Researcher: The target is the bacterial FAD assembly factor SdhE: MNDLETDARRTLWRSRRGLLELDLLLPPFTRARYQLLDAAERAAYRALLEREDTEIWSWLQHRTTPDAPELLSIVEAILRFNTCAAQHAELN

The starting nanobody, numbered sequentially and not by an antibody scheme, is: QVQLQESGGGLVQAGGSLRLSCAASGSDYVLLFMGWYRQAPGKQREFVAISGPFGTRVAGSVKGRFTISRDNAKNTVYLQMNSLEPEDTAVYYCNVLTIRGSYWGQGTQVTVSA

Predicted complex (target, then binder):
């Protein structure tokens, strides 16, 4: 198993949270997109996962804004992924 | 602007059932999540259930008694509440998440008498 695969498995495990809203958004994104991200994007996502659940959820709701542009970029990626999945499900 | 119309609340005896509905209209954006929260008098609003593209989640306090379902063609979410207890008495709020933010209904009262 290469370093990226090991990192992805660990990151997937960390994407499972105690806040149930996040458990619907983060693991699907991690499973589908994490290994397709570049190194800077992966680092930003790992940093996001170190934050508190209520803070992450506040960002995803646009109630607050992340304090770094790379965190904002990854929040938008999470939302776009899940929105595309919702659109695809509606068409099927 | 997303407009949410809740219905189905009311008074029921303990052990009874109610089905809440929440219809969303006026959104130019895909409804990512649709869900339910509740607030009892003097308490903070708490999560009840949520439906998204990759499944549903239900709070532990209502697991096995409440079921969430969604009709995407009607942009409507349902909360089936079975085996109701007096502790379930609260105002139940519908919540919707889009890529632009979250939106809340006005709430519907559920009262469970002993």
């Amino acid at each position: 198993m290469n370093d990226l695969e090991t990192d992805a498995r660990r990151t997937l495990w960390r994407s499972r949270r105690g806040l149930l809203e996040l458990d619907l958004l983060l693991p699907p994104f991690t499973r589908a997109r994490y290994q397709l991200l570049d190194a800077a994007e992966r680092a930003a996502y790992r940093a996001l996962l170190e934050r508190e659940d209520t803070e992450i959820w506040s960002w995803l709701q646009h109630r607050t804004t992340p304090d770094a542009p790379e965190l904002l970029s990854i929040v938008e990626a999470i939302l776009r992924f899940n929105t595309c999945a919702a659109q695809h499900a509606e068409l099927n | 602007q997303v407009q949410l119309q809740e219905s189905g609340g009311g008074l029921v005896q303990a052990g009874g059932s109610l089905r809440l509905s929440c219809a969303a209209s006026g959104s130019d954006y895909v409804l990512l999540f649709m869900g339910w929260y509740r607030q009892a008098p003097g308490k903070q609003r708490e999560f009840v259930a949520i439906s998204g593209p990759f499944g549903t989640r239900v709070a532990g306090s209502v697991k096995g008694r409440f079921t969430i379902s969604r009709d995407n063609a009607k942009n409507t979410v349902y909360l089936q509440m079975n085996s109701l207890e007096p502790e379930d008495t609260a105002v139940y709020y519908c919540n919707v998440l889009t890529i632009r933010g979250s939106y809340w209904g006005q709430g519907t009262q559920v009262t469970v008498s002993a």

Modeller: Every structure and every effect on binding here is a computed prediction, not a measurement.

Researcher: The binder's L97, in CDR3, rests against the target's W57 and Q61. Could L97R boost predicted affinity?

Modeller: No, it likely reduces binding sharply. The mutant has no reliable placement on the target, perhaps because a long, charged arginine fits poorly where leucine covers the tryptophan.

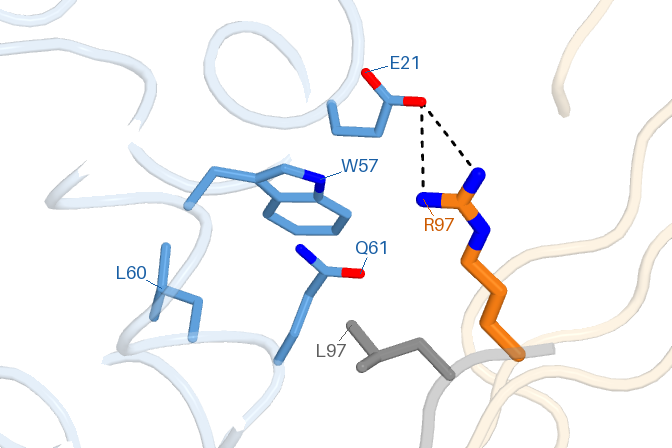
Binder substitution L97R, with the old side chain gray, the new one orange, and target residues E21, W57, L60 and Q61 blue. These views use one predicted model apiece and draw its polar contacts as dashes; the text counts only contacts that most of the models share.

Researcher: P53 in CDR2 touches the target's A85 and A86. Does P53L weaken or strengthen modelled binding?

Modeller: It weakens it, and the predicted pose becomes uncertain. Two helical alanines offer a shallow surface, which may suit the shape of proline better than that of leucine.

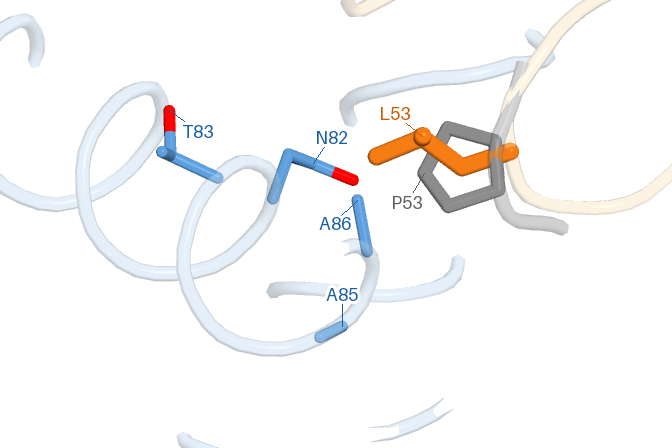
Binder substitution P53L beside target residues N82, T83, A85 and A86.

Researcher: F33 in CDR1 lies against the target's L24, L25 and W57, while R100 in CDR3 grazes its H62. What do F33W and R100H together do?

Modeller: Predicted binding strength falls steeply, with no dependable pose. Tryptophan may be too bulky for that hydrophobic patch, but its effect cannot be separated from the histidine's.

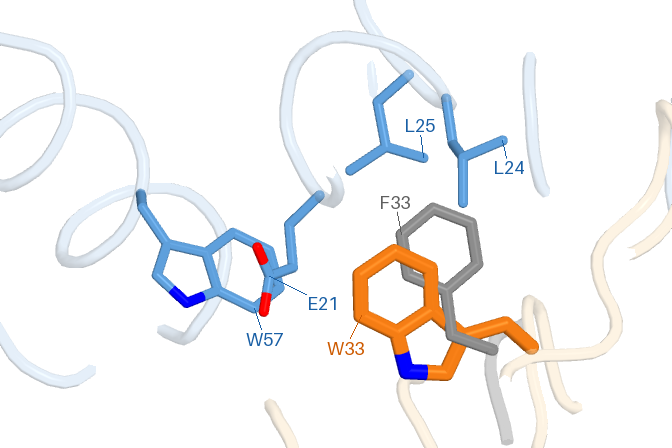
Binder substitution F33W among target residues E21, L24, L25 and W57.

Researcher: V30 in CDR1 contacts the target's T83, A86 and Q87, and I99 in CDR3 makes a backbone hydrogen bond to its H62. Is expected binding lower or higher after V30Q with I99D?

Modeller: Lower, and the modelled complex is too uncertain to show new contacts. Both substitutions make a hydrophobic side chain polar, so either could cost packing.

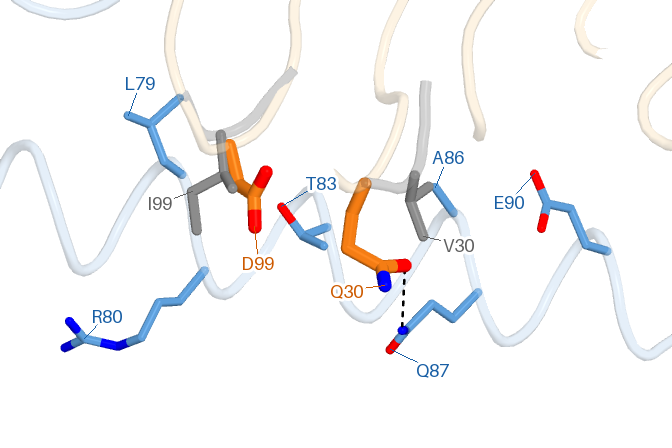
Binder substitutions V30Q and I99D with target residues L79, R80, T83, A86 and Q87.

Researcher: G55 in CDR2 only brushes the target's L24. Could G55S improve predicted binding?

Modeller: No, it likely reduces binding, and no clear pose emerges. So slight a contact does not explain the loss. The loop may need a backbone shape that glycine adopts more easily.

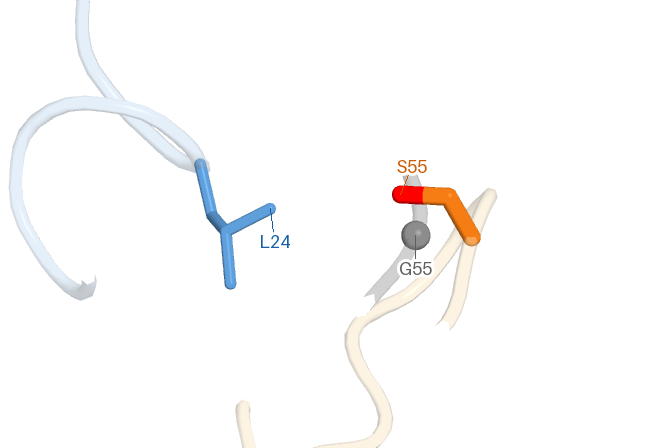
Binder substitution G55S near the target's L24.

Researcher: Take the binder's V30, on the target's T83, A86 and Q87, together with G55, at the edge of the target's L24. Does V30N plus G55Y weaken or strengthen binding?

Modeller: It weakens predicted binding and leaves the placement unresolved. Losing glycine may be enough, as with G55S, though the polar asparagine could contribute.

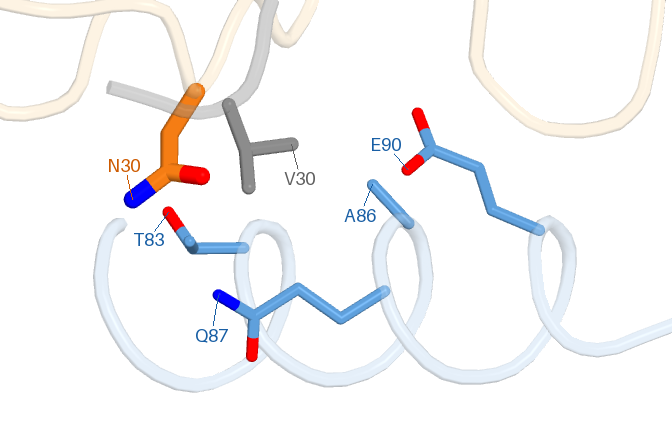
Binder substitution V30N beside target residues T83, A86, Q87 and E90.

Researcher: L32 in CDR1 sits against the target's N82, and the binder's I99 has its backbone bond to the target's H62. What is the impact of L32I with I99Y?

Modeller: Predicted binding strength increases greatly, and this mutant becomes the parent sequence. I32 touches the target's T83 as well as N82. Y99 keeps the backbone bond, lies against the target's L79 and R80, and hydrogen bonds to its E76. The binder's L97 also gains contact with the target's L25. The tyrosine ring plausibly covers helix surface that isoleucine leaves open, though this pair alone cannot apportion the gain.

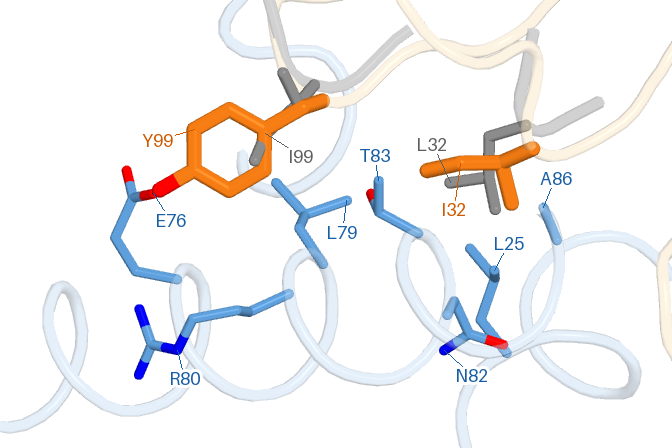
Binder substitutions I99Y and L32I with target residues E76, L79, R80, N82 and T83.

Researcher: With the binder's Y99 now engaging the target's H62, E76, L79 and R80, is computed binding lower or higher after Y99T?

Modeller: Much lower. Threonine retains the backbone bond and touches the target's T83, but loses E76, L79 and R80. The binder's V30 and I32 also lose the target's A86 and T83 respectively, although its I50 gains the target's L20. This suggests that tyrosine's side chain matters well beyond the backbone bond.

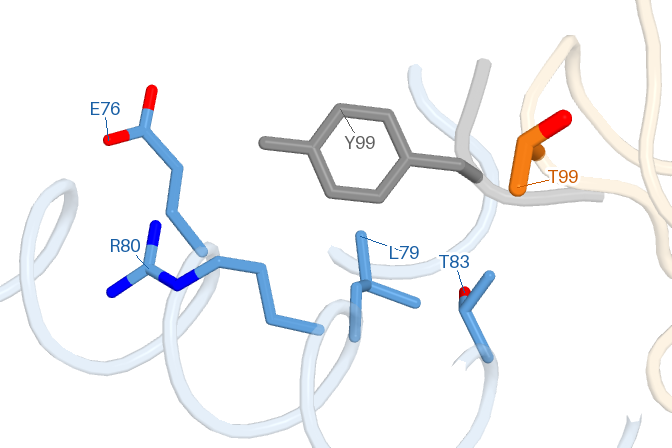
Binder substitution Y99T with target residues E76, L79, R80 and T83.

Researcher: The binder's I32 nestles against the target's N82 and T83. Could I32D raise predicted affinity?

Modeller: No, it likely lowers it severely, and the binder finds no convincing position. Those neighbours are polar, but burying a carboxylate against them probably costs more in lost hydration than they can repay.

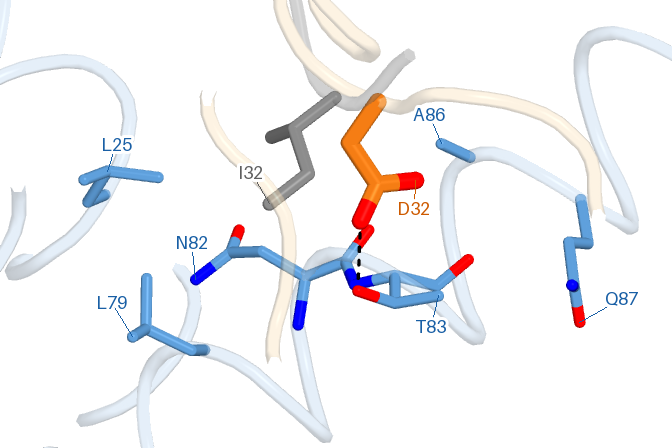
Binder substitution I32D among target residues L25, L79, N82, T83 and A86.

Researcher: The binder's Y99 spans the target's H62, E76, L79 and R80, and its neighbour R100 skims H62. Do Y99D and R100D together weaken or strengthen binding?

Modeller: They weaken modelled binding greatly, leaving no trustworthy pose. The aromatic packing is removed, and two new negative charges might be repelled by the target's E76 despite the nearby R80.

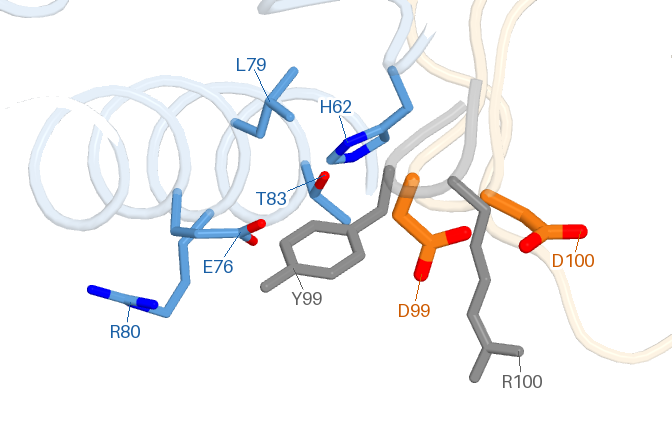
Binder substitutions Y99D and R100D, laid onto the parent's pose, with target residues H62, E76, L79 and R80.

Researcher: How does Y99H alone, replacing that same ring on the target's L79 and R80, affect binding strength?

Modeller: It is predicted to decrease sharply. Histidine keeps only the backbone bond to the target's H62, and the binder's V30 and I32 again lose the target's A86 and T83. A smaller, more polar ring apparently cannot supply tyrosine's reach and surface.

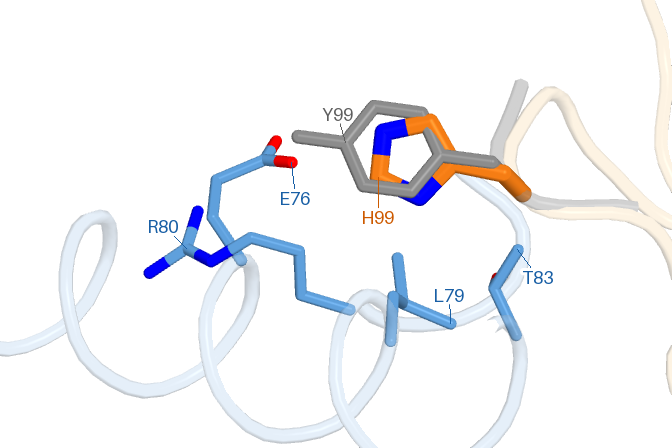
Binder substitution Y99H with target residues E76, L79, R80 and T83.

Researcher: In the parent sequence, V30 meets the target's T83, A86 and Q87, and I50 in CDR2 meets its L24. Is predicted binding lower or higher after V30P with I50L?

Modeller: Higher, so both substitutions join the parent sequence. P30 keeps valine's partners, while L50 lies against the target's E21 instead of L24. Proline may steady CDR1, or leucine may fit better, but the contacts do not show which helps.

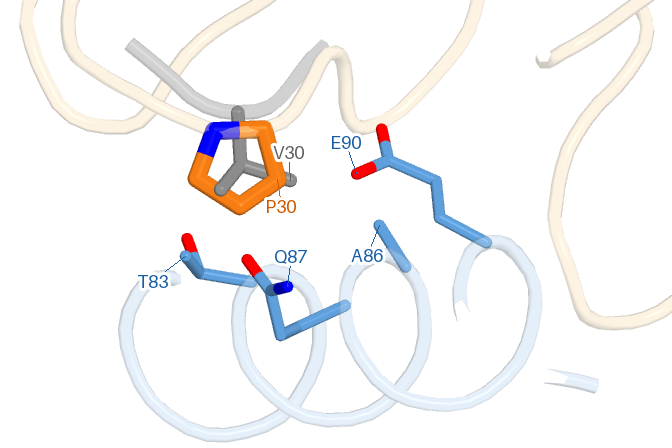
Binder substitution V30P beside target residues T83, A86, Q87 and E90.

Researcher: The binder's P53 still rests on the target's A85 and A86. Could P53I boost expected affinity?

Modeller: No, binding likely stays about level, and the parent sequence keeps proline. Isoleucine holds both alanines and reaches the target's A89 without evident benefit. Proline is therefore not essential. The poorer result with leucine might reflect its different branching or the earlier parent sequence.

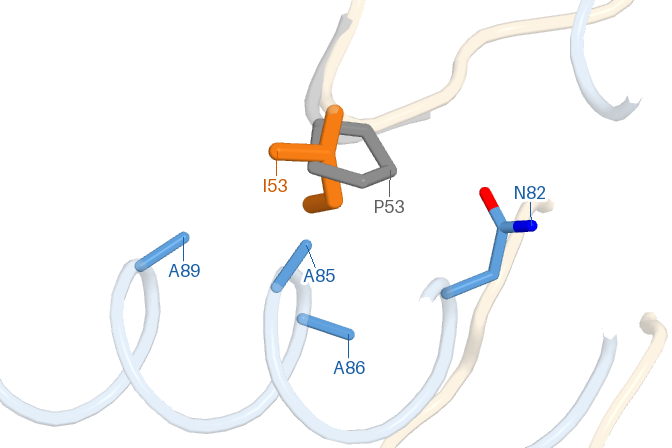
Binder substitution P53I beside target residues N82, A85, A86 and A89.

Researcher: The binder's P30 covers the target's T83, A86 and Q87. Does P30E weaken or strengthen computed binding?

Modeller: It weakens it. Glutamate still touches T83 and Q87 and adds a hydrogen bond to Q87, but loses A86. That bond probably cannot make up for placing a flexible, charged side chain where a compact nonpolar one fits.

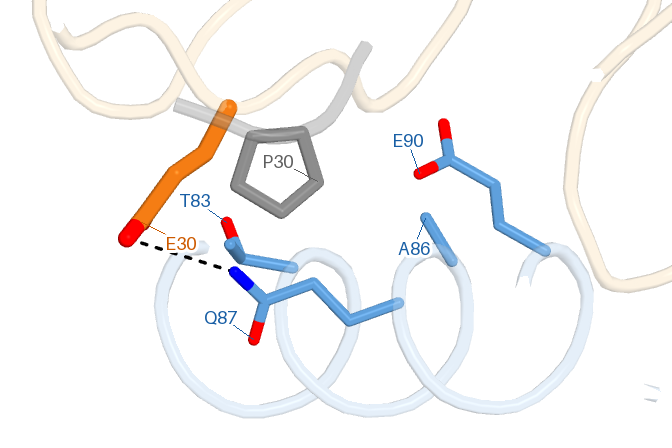
Binder substitution P30E beside target residues T83, A86, Q87 and E90.

Researcher: The binder's L50 touches the target's E21, and its Y99 engages the target's H62, E76, L79 and R80. What is the effect of L50R with Y99Q?

Modeller: Predicted binding strength drops heavily. The pose is unreliable, so nothing supports a salt bridge from arginine to E21. Losing tyrosine could account for the drop, given the other mutants at that position, which leaves arginine's own effect unknown.

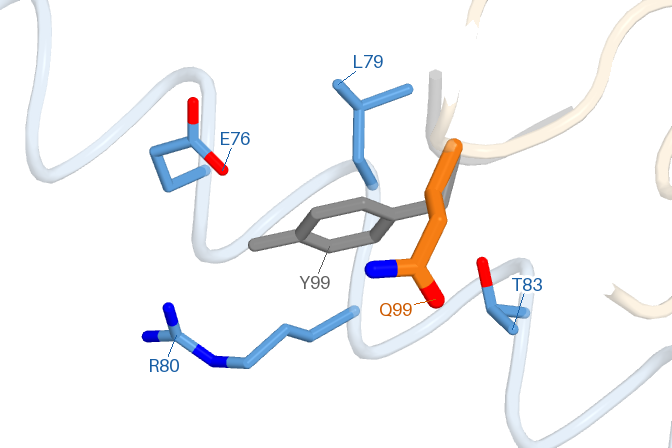
Binder substitution Y99Q, laid onto the parent's pose, with target residues E76, L79, R80 and T83.

Researcher: F54 in CDR2 sits among the target's P28, F81 and A85. Is modelled binding lower or higher after F54V?

Modeller: Lower. Valine keeps only P28. Phenylalanine seems to bridge separate helical stretches of the target, and valine, although also hydrophobic, is too short to reach across to F81 and A85.

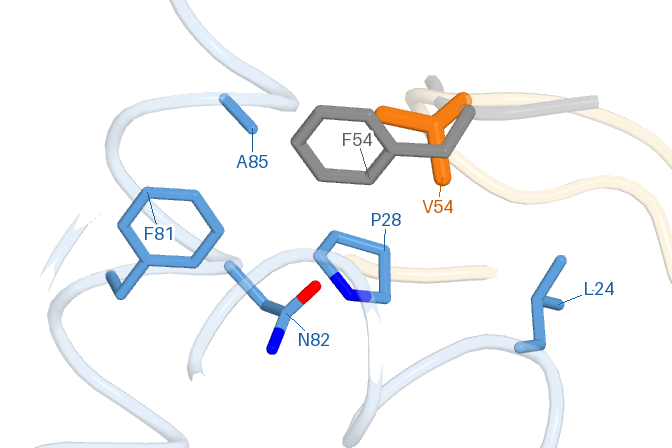
Binder substitution F54V among target residues L24, P28, F81, N82 and A85.

Researcher: The binder's F33 now contacts the target's E21, L24, L25 and W57. Could F33L improve predicted affinity?

Modeller: Yes, it likely boosts binding, and L33 enters the parent sequence. Leucine keeps the same partners, and the binder's L50 gains the target's L24, although the binder's R57 loses a hydrogen bond to the backbone of the target's D23. A smaller hydrophobic side chain may let the surfaces settle together, which would also fit the poor result of the pair containing F33W.

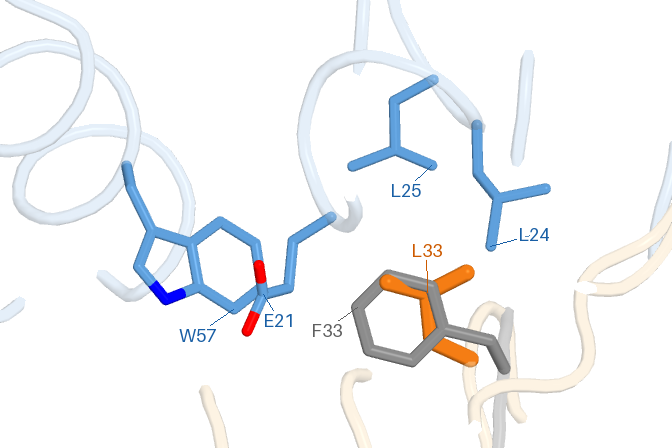
Binder substitution F33L among target residues E21, L24, L25 and W57.

Researcher: G52 in CDR2 makes glancing contact with the target's L24, while the binder's F54 bridges the target's P28, F81 and A85. Does G52D with F54Y weaken or strengthen binding?

Modeller: It greatly weakens expected binding, and no credible arrangement remains. Aspartate may crowd a charge against L24, or tyrosine's hydroxyl may lack room in the nonpolar patch. Either could be responsible.

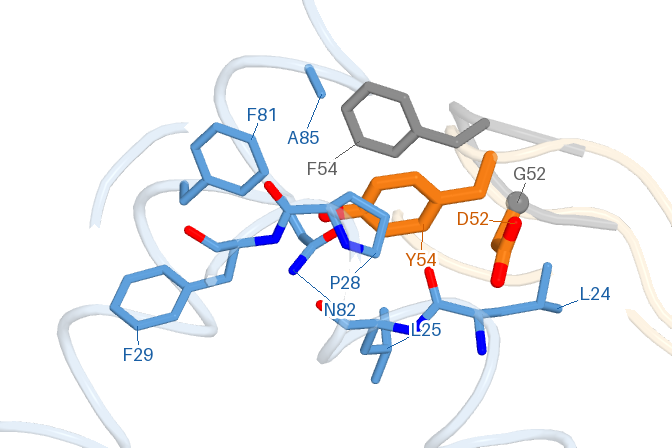
Binder substitutions F54Y and G52D, laid onto the parent's pose, with target residues L24, L25, P28, F81 and A85.

Researcher: The binder's I32 lies on the target's N82 and T83, and its G55 just reaches the target's L24. What do I32Y and G55T do to binding strength?

Modeller: It decreases steeply in the prediction, and the new contacts cannot be read with confidence. Tyrosine may overfill the space beside the helix, while threonine may strain a loop that favors glycine. Their shares cannot be separated.

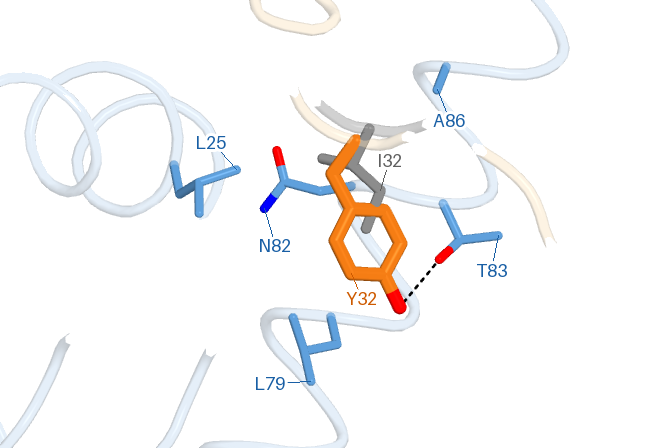
Binder substitution I32Y among target residues L25, L79, N82, T83 and A86.

Researcher: Which design comes out best overall?

Modeller: The one carrying V30P, L32I, F33L, I50L and I99Y. Its interface is modelled with confidence, and it is predicted to bind far better than the starting nanobody.

Its sequence is: QVQLQESGGGLVQAGGSLRLSCAASGSDYPLILMGWYRQAPGKQREFVALSGPFGTRVAGSVKGRFTISRDNAKNTVYLQMNSLEPEDTAVYYCNVLTYRGSYWGQGTQVTVSA

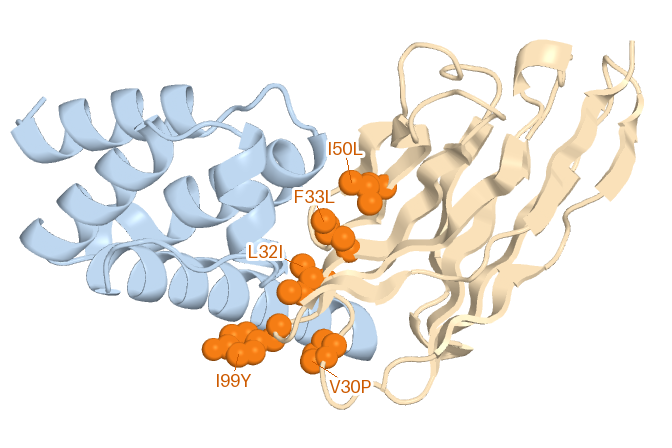
The whole final complex, with the target pale blue, the binder pale orange, and side chains that differ from the start as orange spheres.

Researcher: What does this target want from a binder?

Modeller: The predictions favor nonpolar and aromatic side chains closely sized to its helical surface. The clearest preference is tyrosine at binder position 99, lying on the target's L79 and R80 with a backbone bond to H62. Its hydrogen bond to the target's E76 is absent from the final model, so packing looks the more consistent feature. Position 54 favors phenylalanine, long enough to span the target's P28, F81 and A85, whereas position 33 favors the smaller leucine against the target's L24, L25 and W57.

Along the target's helix from N82 to Q87, the predictions favor compact nonpolar binder residues: proline at 30, isoleucine at 32, and proline or isoleucine at 53. Leucine suits binder position 97, on the target's W57 and Q61, and position 50, on its E21 and L24. P30, I32 and L50 each arrive in a pair, so their individual gains are uncertain.

In the final model, the binder's Y37 and S102 hydrogen bond to the target's E21 and Q61 respectively, and its R57 forms a salt bridge with the target's D23. Framework residues F47 and N72 touch the target's L20 and E90. No mutant tests these positions.

The predictions argue against glutamate at binder position 30, aspartate at 32 and arginine at 97, against smaller side chains at 54 or 99, and against replacing G55. Less certainly, since the evidence comes from paired substitutions, they also disfavor bulky rings at 32 or 33 and aspartate at 52.